The target is nucleoside triphosphate pyrophosphatase.

Target sequence: MTQIILASASASRSALLTGAAITHSKIPAHLDEDALKDEYLLRGHSPKSVAVRLAEAKALHVSATNPGLVLGGDQVLQLEKDLISKSHDMDEARVLLKRMSGQTHYLHAGMALAENGHLVWSHVETAEMTVRHLSDEFIDTYLAESGDKILSSVGCYQLENTGVHLFDAIRGDYFTVLGLPLLPLLAQLRNMKVITA

Starting nanobody, numbered sequentially along the chain: EVQLVESGGGLVQPGRSLTLSCAASGFIAASQVMGWYRQAPGKQRELVAAIGDEIIKYADSVKGRFTISRDNAKNSIYLQMNSLRPEDTALYYCALSQLGDLTDDPSSADYWGQGTQVTVSS

Folding the sequences together gives this model.
């Protein structure tokens, strides 16, 4: 039986796998992700490429010392040409929401599978997130009602919760927005005969 | 496991052209950097050209004469070598890096082919 290892500290990615009845264990990759991200950007890689390269790095890192099929994942938010970091406090979150207001940003969700220290698959999906015009009054109410838990999400929203109020349109897969594109992952697991086709 | 197989080497006169091919078996992500190194007798292995999804680079000694290209559908890269010179004589290796760039340090490569000989001589 193939053992699936999630190489991510993300509780939301683990929850998506659990909800799909995909048995897995968790071994977080202990990588300096910010340093890798900065290095990739300095070398001219796009935000989309950064997402998949971080996913690959996590999978390979854990796979080097752990037998089994290792799944790495990462998600980045691109606004215009910028790669957006998580907000540290509610003042930063307010600034970001004002900047995203009336704009389309992109969520790039990268995935990779590694086995025995070697990459065996990678994939990236993009969701287009069109934010409606947000009044200052709405932003104040949204932040107050949502609480500081939204700071754990790079866009200061969780689509499965109050974050749905931000959007006029979403073009892309729901699981991509949540940080792990399950449909292509499950297809790959079927192709590898890890799960029943 | 990735395996890299080079072809297209041979004996050629100065000023002529050759095309090298490298076919990869196994999984190759478009994000991964592939490239060509060469090793002349008595010299260290040196980077000739590298190609990734967002970069192409060349050694200064081949710039303007060599062109690297990639066909993702065939899992292959190519090196078009024009205006060949005797100093281009070397064993040419295909290489792949799983995560990083290919650099002048050969340890940047995770996989190597067996090499194909190019000899430029009258």
């Amino acid at each position: 039986m193939t053992q699936i290892i999630l190489a991510s500290a993300s509780a939301s990615r683990s929850a998506l796998l659990t909800g799909a009845a995909i048995t897995h264990s968790k071994i977080p990759a202990h990588l300096d992700e910010d340093a890798l991200k900065d290095e990739y950007l300095l070398r001219g890689h796009s935000p989309k490429s950064v997402a998949v390269r971080l996913a690959e790095a996590k999978a390979l890192h854990v796979s080097a010392t752990n037998p089994g099929l290792v799944l790495g994942g990462d998600q980045v938010l691109q606004l215009e040409k910028d790669l957006i970091s998580k907000s540290h406090d509610m003042d930063e979150a307010r600034v970001l929401l004002k900047r995203m207001s009336g704009q389309t940003h992109y969520l790039h969700a990268g995935m990779a599978l590694a086995e025995n220290g070697h990459l065996v698959w990678s994939h990236v999906e993009t969701a287009e997130m069109t934010v409606r015009h947000l009044s200052d009054e709405f932003i104040d109410t949204y932040l107050a009602e949502s609480g500081d838990k939204i700071l754990s999400s790079v866009g200061c929203y969780q689509l499965e919760n109050t974050g749905v109020h931000l959007f006029d349109a979403i073009r892309g897969d729901y699981f991509t927005v949540l940080g792990l594109p399950l449909l292509p992952l499950l297809a790959q697991l079927r192709n590898m005969k890890v799960i029943t086709a | 496991e990735v395996q890299l197989v080079e072809s297209g080497g041979g004996l050629v006169q100065p000023g002529r052209s050759l095309t090298l091919s490298c076919a990869a078996s196994g999984f190759i992500a478009a994000s991964q950097v592939m490239g060509w190194y060469r090793q002349a007798p008595g010299k260290q292995r040196e980077l000739v050209a590298a190609i990734g999804d967002e970069i192409i680079k060349y050694a200064d000694s081949v710039k303007g004469r060599f062109t690297i290209s990639r066909d993702n559908a065939k899992n292959s890269i190519y090196l078009q070598m024009n205006s060949l010179r005797p100093e281009d004589t070397a064993l040419y290796y295909c290489a792949l890096s799983q995560l990083g760039d290919l650099t002048d340090d050969p340890s940047s490569a995770d996989y190597w082919g067996q090499g194909t000989q190019v000899t430029v001589s009258s």

All structures and effects on binding described here are predicted by computation, and none comes from an experiment.

The first design combines L99R and D101F in the binder's CDR3. L99 rests against the target's helical residues E56, A57 and L60, with its backbone hydrogen-bonded to target R53, while D101 forms a salt bridge with target R43. The predicted effect is strongly negative, and the starting nanobody remains the incumbent. No reliable binding pose emerges. Arginine may be too long and charged for the leucine's place, but removing the salt bridge could also contribute.

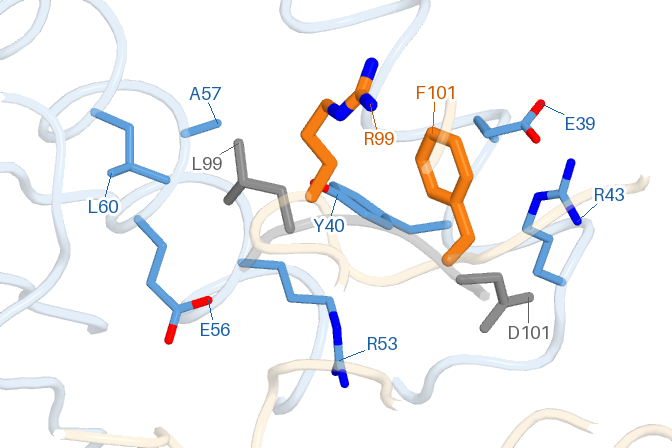
Binder edits L99R and D101F near target R43, R53, E56, A57 and L60, with old side chains in gray, new ones in orange and target residues in blue. In every panel, a dashed line is a polar contact in that particular model; some don't hold up in repeat predictions, and the text doesn't count them.

The next design pairs L99W, at the same helix contact, with Y111M, which replaces a tyrosine that lies against target H118 and hydrogen-bonds to it. The predicted effect is again negative by a wide margin. The binder cannot be placed with confidence. The indole may crowd the helix, and methionine cannot reproduce the tyrosine's hydroxyl bond.

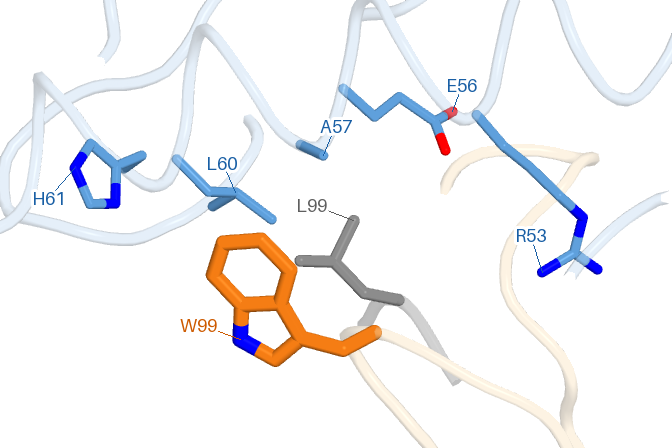
Binder edit L99W beside target R53, E56, A57, L60 and H61.

F27M and G100Y alter two binder loops. F27, in CDR1, lies along the target strand from L119 to S122, whereas G100, in CDR3, only grazes target R43. Together they have a large negative predicted effect. With no dependable complex to inspect, the loss of a flat ring on the strand and the added bulk at a flexible glycine are both plausible causes.

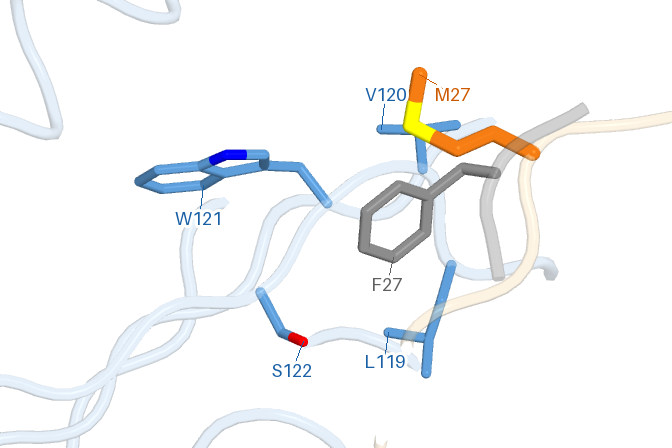
Binder edit F27M beside target L119, V120, W121 and S122.

A29S and V33I both fall in CDR1. A29 makes only glancing contact with target E56, L119 and S122, and V33 has no persistent partner. The predicted effect is positive, and both edits pass into the new incumbent. S29 hydrogen-bonds to target E56, and I33 just reaches target H45. Nearby, binder I55 settles against target H45 and binder D101 against target R43, while binder E54 loses its hold on that histidine and on the backbone of target S46. A small hydroxyl donor beside a carboxylate is a likely source of the gain, although the edits are not tested separately.

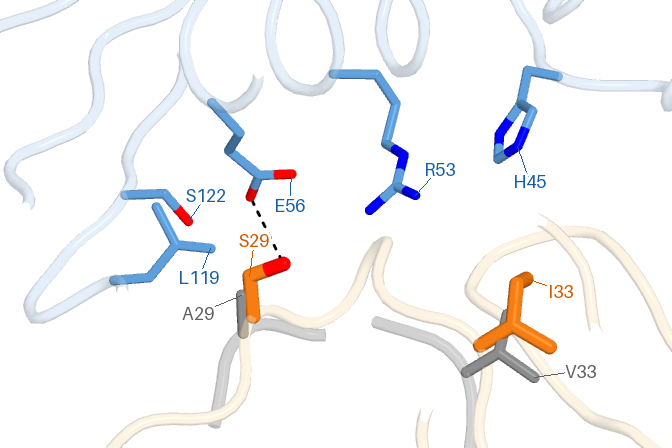
Binder edits A29S and V33I with target H45, R53, E56, L119 and S122.

On this background, E54D shortens a CDR2 side chain that hydrogen-bonds to target S46, and L99W again replaces the leucine on the target helix. The predicted effect is strongly negative, so neither is kept. No trustworthy pose results. Tryptophan has now fared badly with two different companions, which suggests that it is too large for this position.

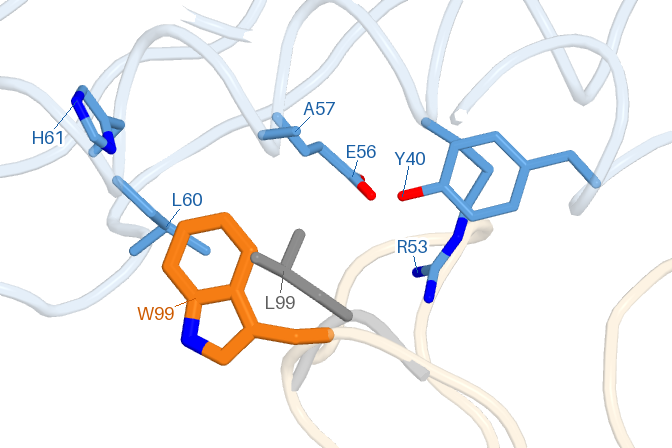
Binder edit L99W, laid onto the incumbent's pose, near target Y40, R53, E56, A57 and L60.

S29D puts an acid in place of the serine bonded to target E56, and D101E lengthens the acid resting on target R43. The pair has a markedly negative predicted effect. The binding geometry becomes uncertain. Repulsion between binder D29 and target E56 is a reasonable suspect, though the longer glutamate may also fit poorly.

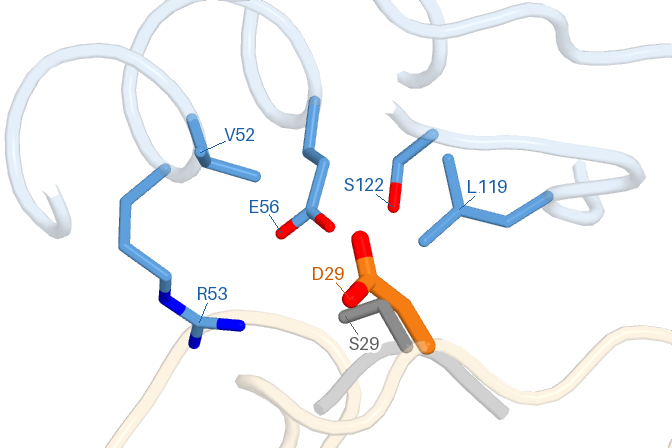
Binder edit S29D, laid onto the incumbent's pose, near target V52, R53, E56, L119 and S122.

I55T and L99Q make two aliphatic binder residues more polar. I55 leans on target H45, and L99 on target E56, A57 and L60. Here the predicted effect is large and negative. The complex is not confidently modelled, but reduced nonpolar contact at either site could account for the result.

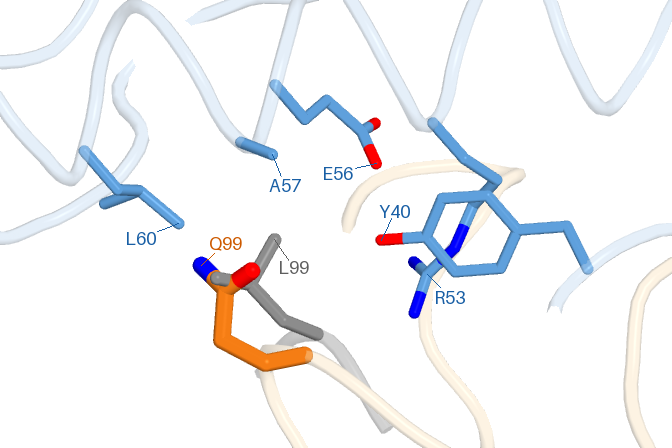
Binder edit L99Q, superimposed on the incumbent's pose, with target Y40, R53, E56, A57 and L60.

F27V and L99S shrink the binder side chains that cover the target's L119 to S122 strand and the helix around A57, respectively. A strongly negative predicted effect follows. No convincing pose is found, perhaps because the shorter side chains leave both surfaces poorly covered.

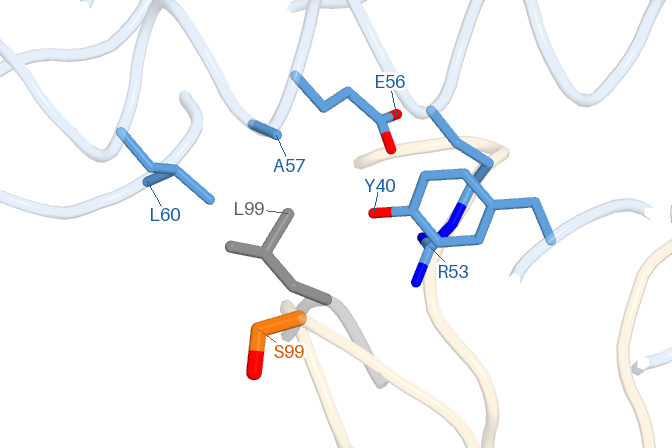
Binder edit L99S, superimposed on the incumbent's pose, with target Y40, R53, E56, A57 and L60.

Another design joins G52E, at a CDR2 glycine with no lasting target contact, to D101F, at the aspartate beside target R43. Its predicted effect is heavily negative, and the incumbent stands. There is no reliable pose to explain why. A glycine can matter without touching the target, so glutamate may disturb the shape of the binder's own loop.

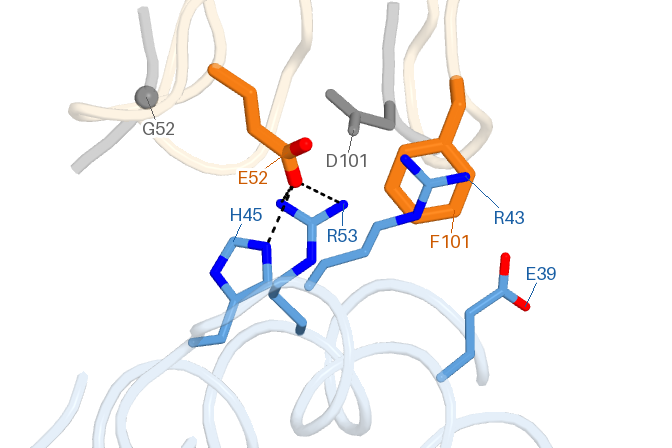
Binder edits D101F and G52E with target E39, R43, H45 and R53.

S29T adds a methyl group to the serine bonded to target E56, and G100N gives a side chain to the glycine that brushes target R43 and R53. The predicted effect is negative. T29 only skims target E56 and S122, without the hydrogen bond, and N100 makes little contact with target R43. Binder Q98 gains a bond to the backbone of target L119, which evidently does not compensate. Branching may turn the hydroxyl at position 29 away from its partner, or the loop may need its glycine.

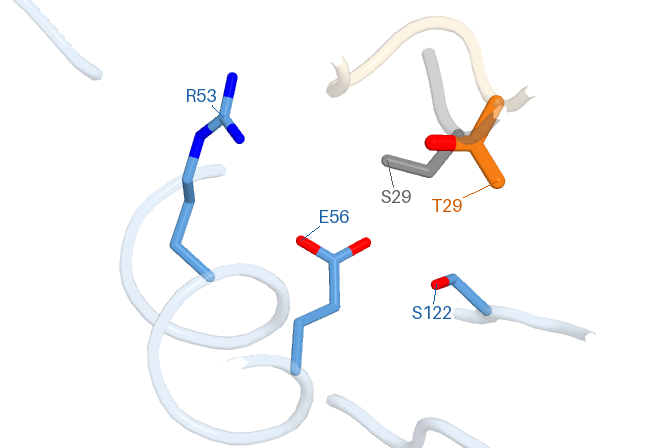
Binder edit S29T beside target R53, E56 and S122.

S31N and Q98M come next. Binder S31 hydrogen-bonds to target E56 and meets target R53 through both packing and a backbone bond, while binder Q98 lies against target L60. The predicted effect proves strongly negative. No well-defined complex remains, so the contacts cannot show which edit is responsible.

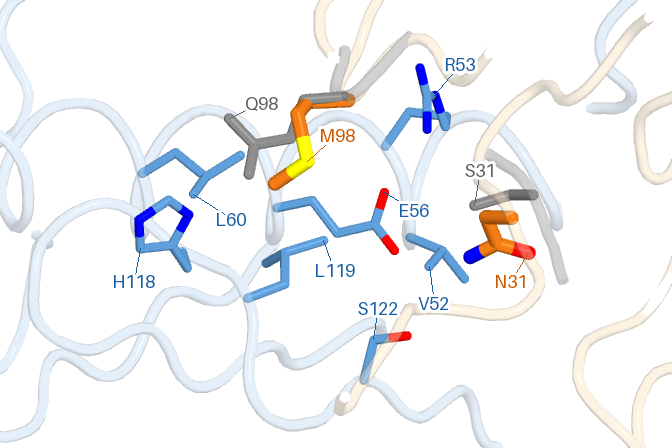
Binder edits S31N and Q98M, laid onto the incumbent's pose, near target V52, R53, E56, L60, H118 and L119.

F27Y adds a hydroxyl to the ring on the target strand, and E54K reverses the charge of the residue bonded to target S46. Relative to the incumbent, the predicted effect is negative. Y27 keeps the strand contacts and bonds to the backbone of target S122, but K54 scarcely reaches target G44 and S46. Binder S31, D53 and I55 gain contacts with target S49, S46 and R43, respectively, while binder S31 and L99 both let go of target E56. The rearrangement appears to cost more than the new contacts return.

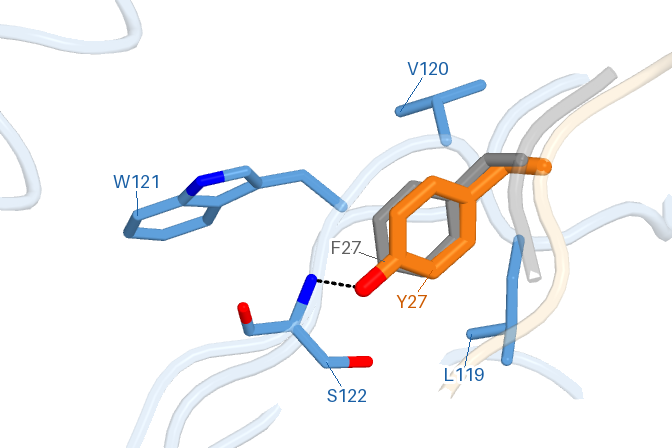
Binder edit F27Y beside target L119, V120, W121 and S122.

The same edit on the strand, F27Y, is then paired with Y111N, which removes the ring and hydroxyl that engage target H118. This predicted effect is also negative. Y27 again bonds to the backbone of target S122, and binder E54 bonds to that of target S46, but N111 finds no stable partner and binder Q98 leaves target L60. Those losses could explain the result, although tyrosine at position 27, common to both designs, may carry its own cost.

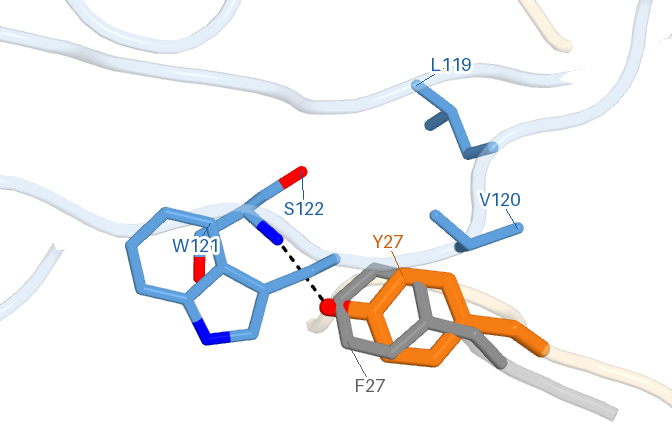
Binder edit F27Y with the target residues from L119 to S122.

I33A trims a side chain that lightly touches target H45, and D101F replaces the aspartate on target R43. The predicted effect is negative, leaving the incumbent unchanged. F101 spreads over target L36, E39, Y40 and R43, and gains elsewhere include a salt bridge from binder D53 to target R53. However, binder L99 loses its backbone bond to target R53 and its contact with target E56, and binder F27 slips off target S122. The new ring may win its contacts at the expense of the fit on the central helix.

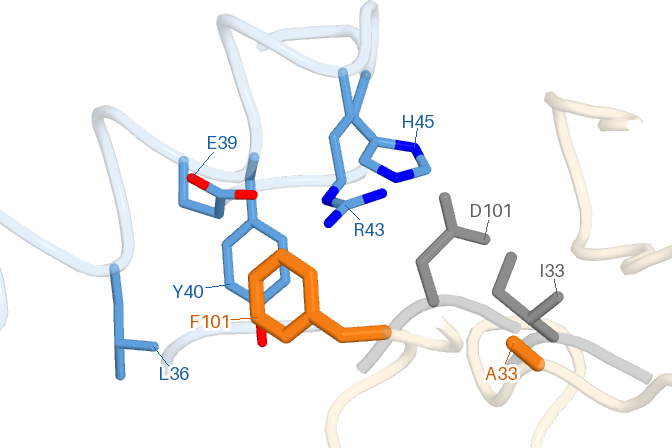
Binder edits D101F and I33A with target L36, E39, Y40, R43 and H45.

S31Y is made alone, replacing the serine that hydrogen-bonds to target E56 and sits against target R53. Its predicted effect is positive, and this design becomes the incumbent. Y31 gives up the bond to E56, keeps the backbone bond to R53, and lays its ring across target S49, V52 and R53. The gain belongs to this one edit, and it suggests that covering this face of the helix is worth more than the serine's hydrogen bond.

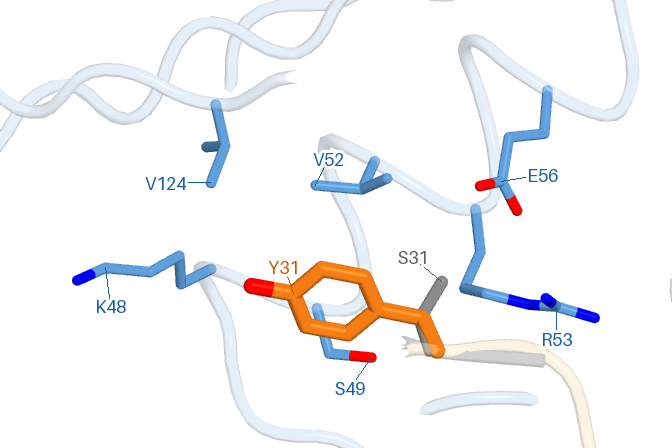
Binder edit S31Y among target K48, S49, V52, R53, E56 and V124.

L99T and D101G reduce two CDR3 side chains. In the incumbent, L99 contacts target E56, A57 and L60 and bonds through its backbone to target Y40 and R53, while D101 rests on target R43. The pair has a positive predicted effect, and both edits are carried forward. T99 retains the backbone bonds but packs only against target A57, and G101 hardly meets R43. Binder G100 gains a backbone bond to target R53, and binder I55 reaches target R43. A compact, branched residue at 99, perhaps helped by the added glycine, may let the loop's backbone seat more favorably.

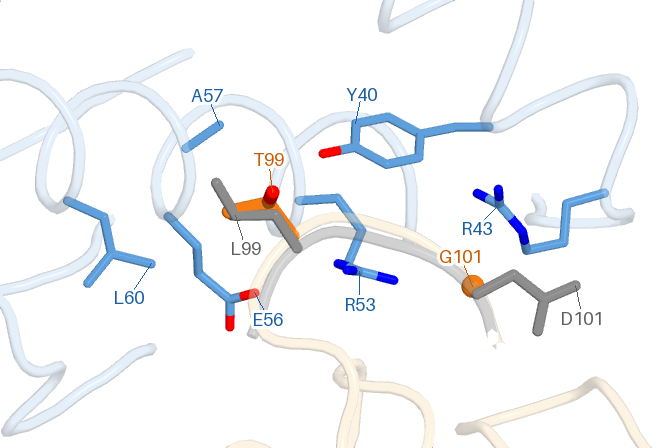
Binder edits L99T and D101G with target Y40, R43, R53, E56, A57 and L60.

T99V swaps a hydroxyl for a methyl group on the residue against target A57, and G101D restores aspartate where glycine grazes target R43. The predicted effect is positive, so both are kept. V99 preserves the contact with A57 and the backbone bonds. D101 now lies against target R43 and H45, hydrogen-bonds to the histidine and forms a salt bridge with target R53. In exchange, binder Y31 and I55 stop packing against target R53 and R43, respectively, and binder K57 comes close to the like charge of R43. Valine probably suits the nonpolar alanine, and aspartate its basic surroundings, but their contributions cannot be separated.

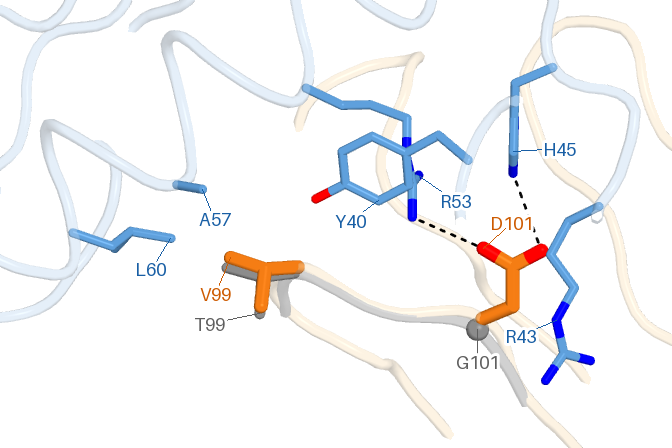
Binder edits T99V and G101D with target Y40, R43, H45, R53, A57 and L60.

This last design is the best of the series. It differs from the start by A29S, S31Y, V33I and L99V, whose combined predicted effect is strongly positive, and its interface is modelled with confidence.

Final sequence: EVQLVESGGGLVQPGRSLTLSCAASGFISAYQIMGWYRQAPGKQRELVAAIGDEIIKYADSVKGRFTISRDNAKNSIYLQMNSLRPEDTALYYCALSQVGDLTDDPSSADYWGQGTQVTVSS

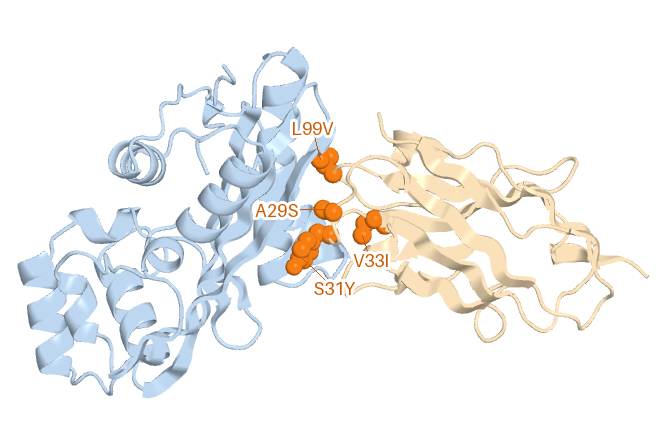
The whole final complex, with the target in pale blue, the binder in pale orange and the side chains that differ from the start as orange spheres.

The predictions favor a binder that covers both the target helix from S49 to L60 and the strand from H118 to W121. In CDR1, this means phenylalanine at 27 on the strand, a small hydrogen-bond donor at 29 facing target E56, and tyrosine at 31 over target S49, V52 and V124. In CDR3, they favor a compact, branched residue such as valine at 99 against target A57, followed by glycine at 100 and, alongside that valine, aspartate at 101. Target R53 is the hub, engaging that aspartate and the backbone of binder residues 31, 99 and 100. At the edges, the best design keeps binder E54, I55, Q98 and Y111 against target S46, H45, L60 and H118, respectively.

The evidence on what to avoid comes from paired edits and is less certain for any one residue. The predictions disfavor designs with a long, bulky or very small side chain at binder position 99, a replacement for F27 or Y111, an acid or a branched residue at 29, a side chain at 100, or phenylalanine at 101. Added contacts appear most useful when they leave the binder's backbone bonds to target R53 intact.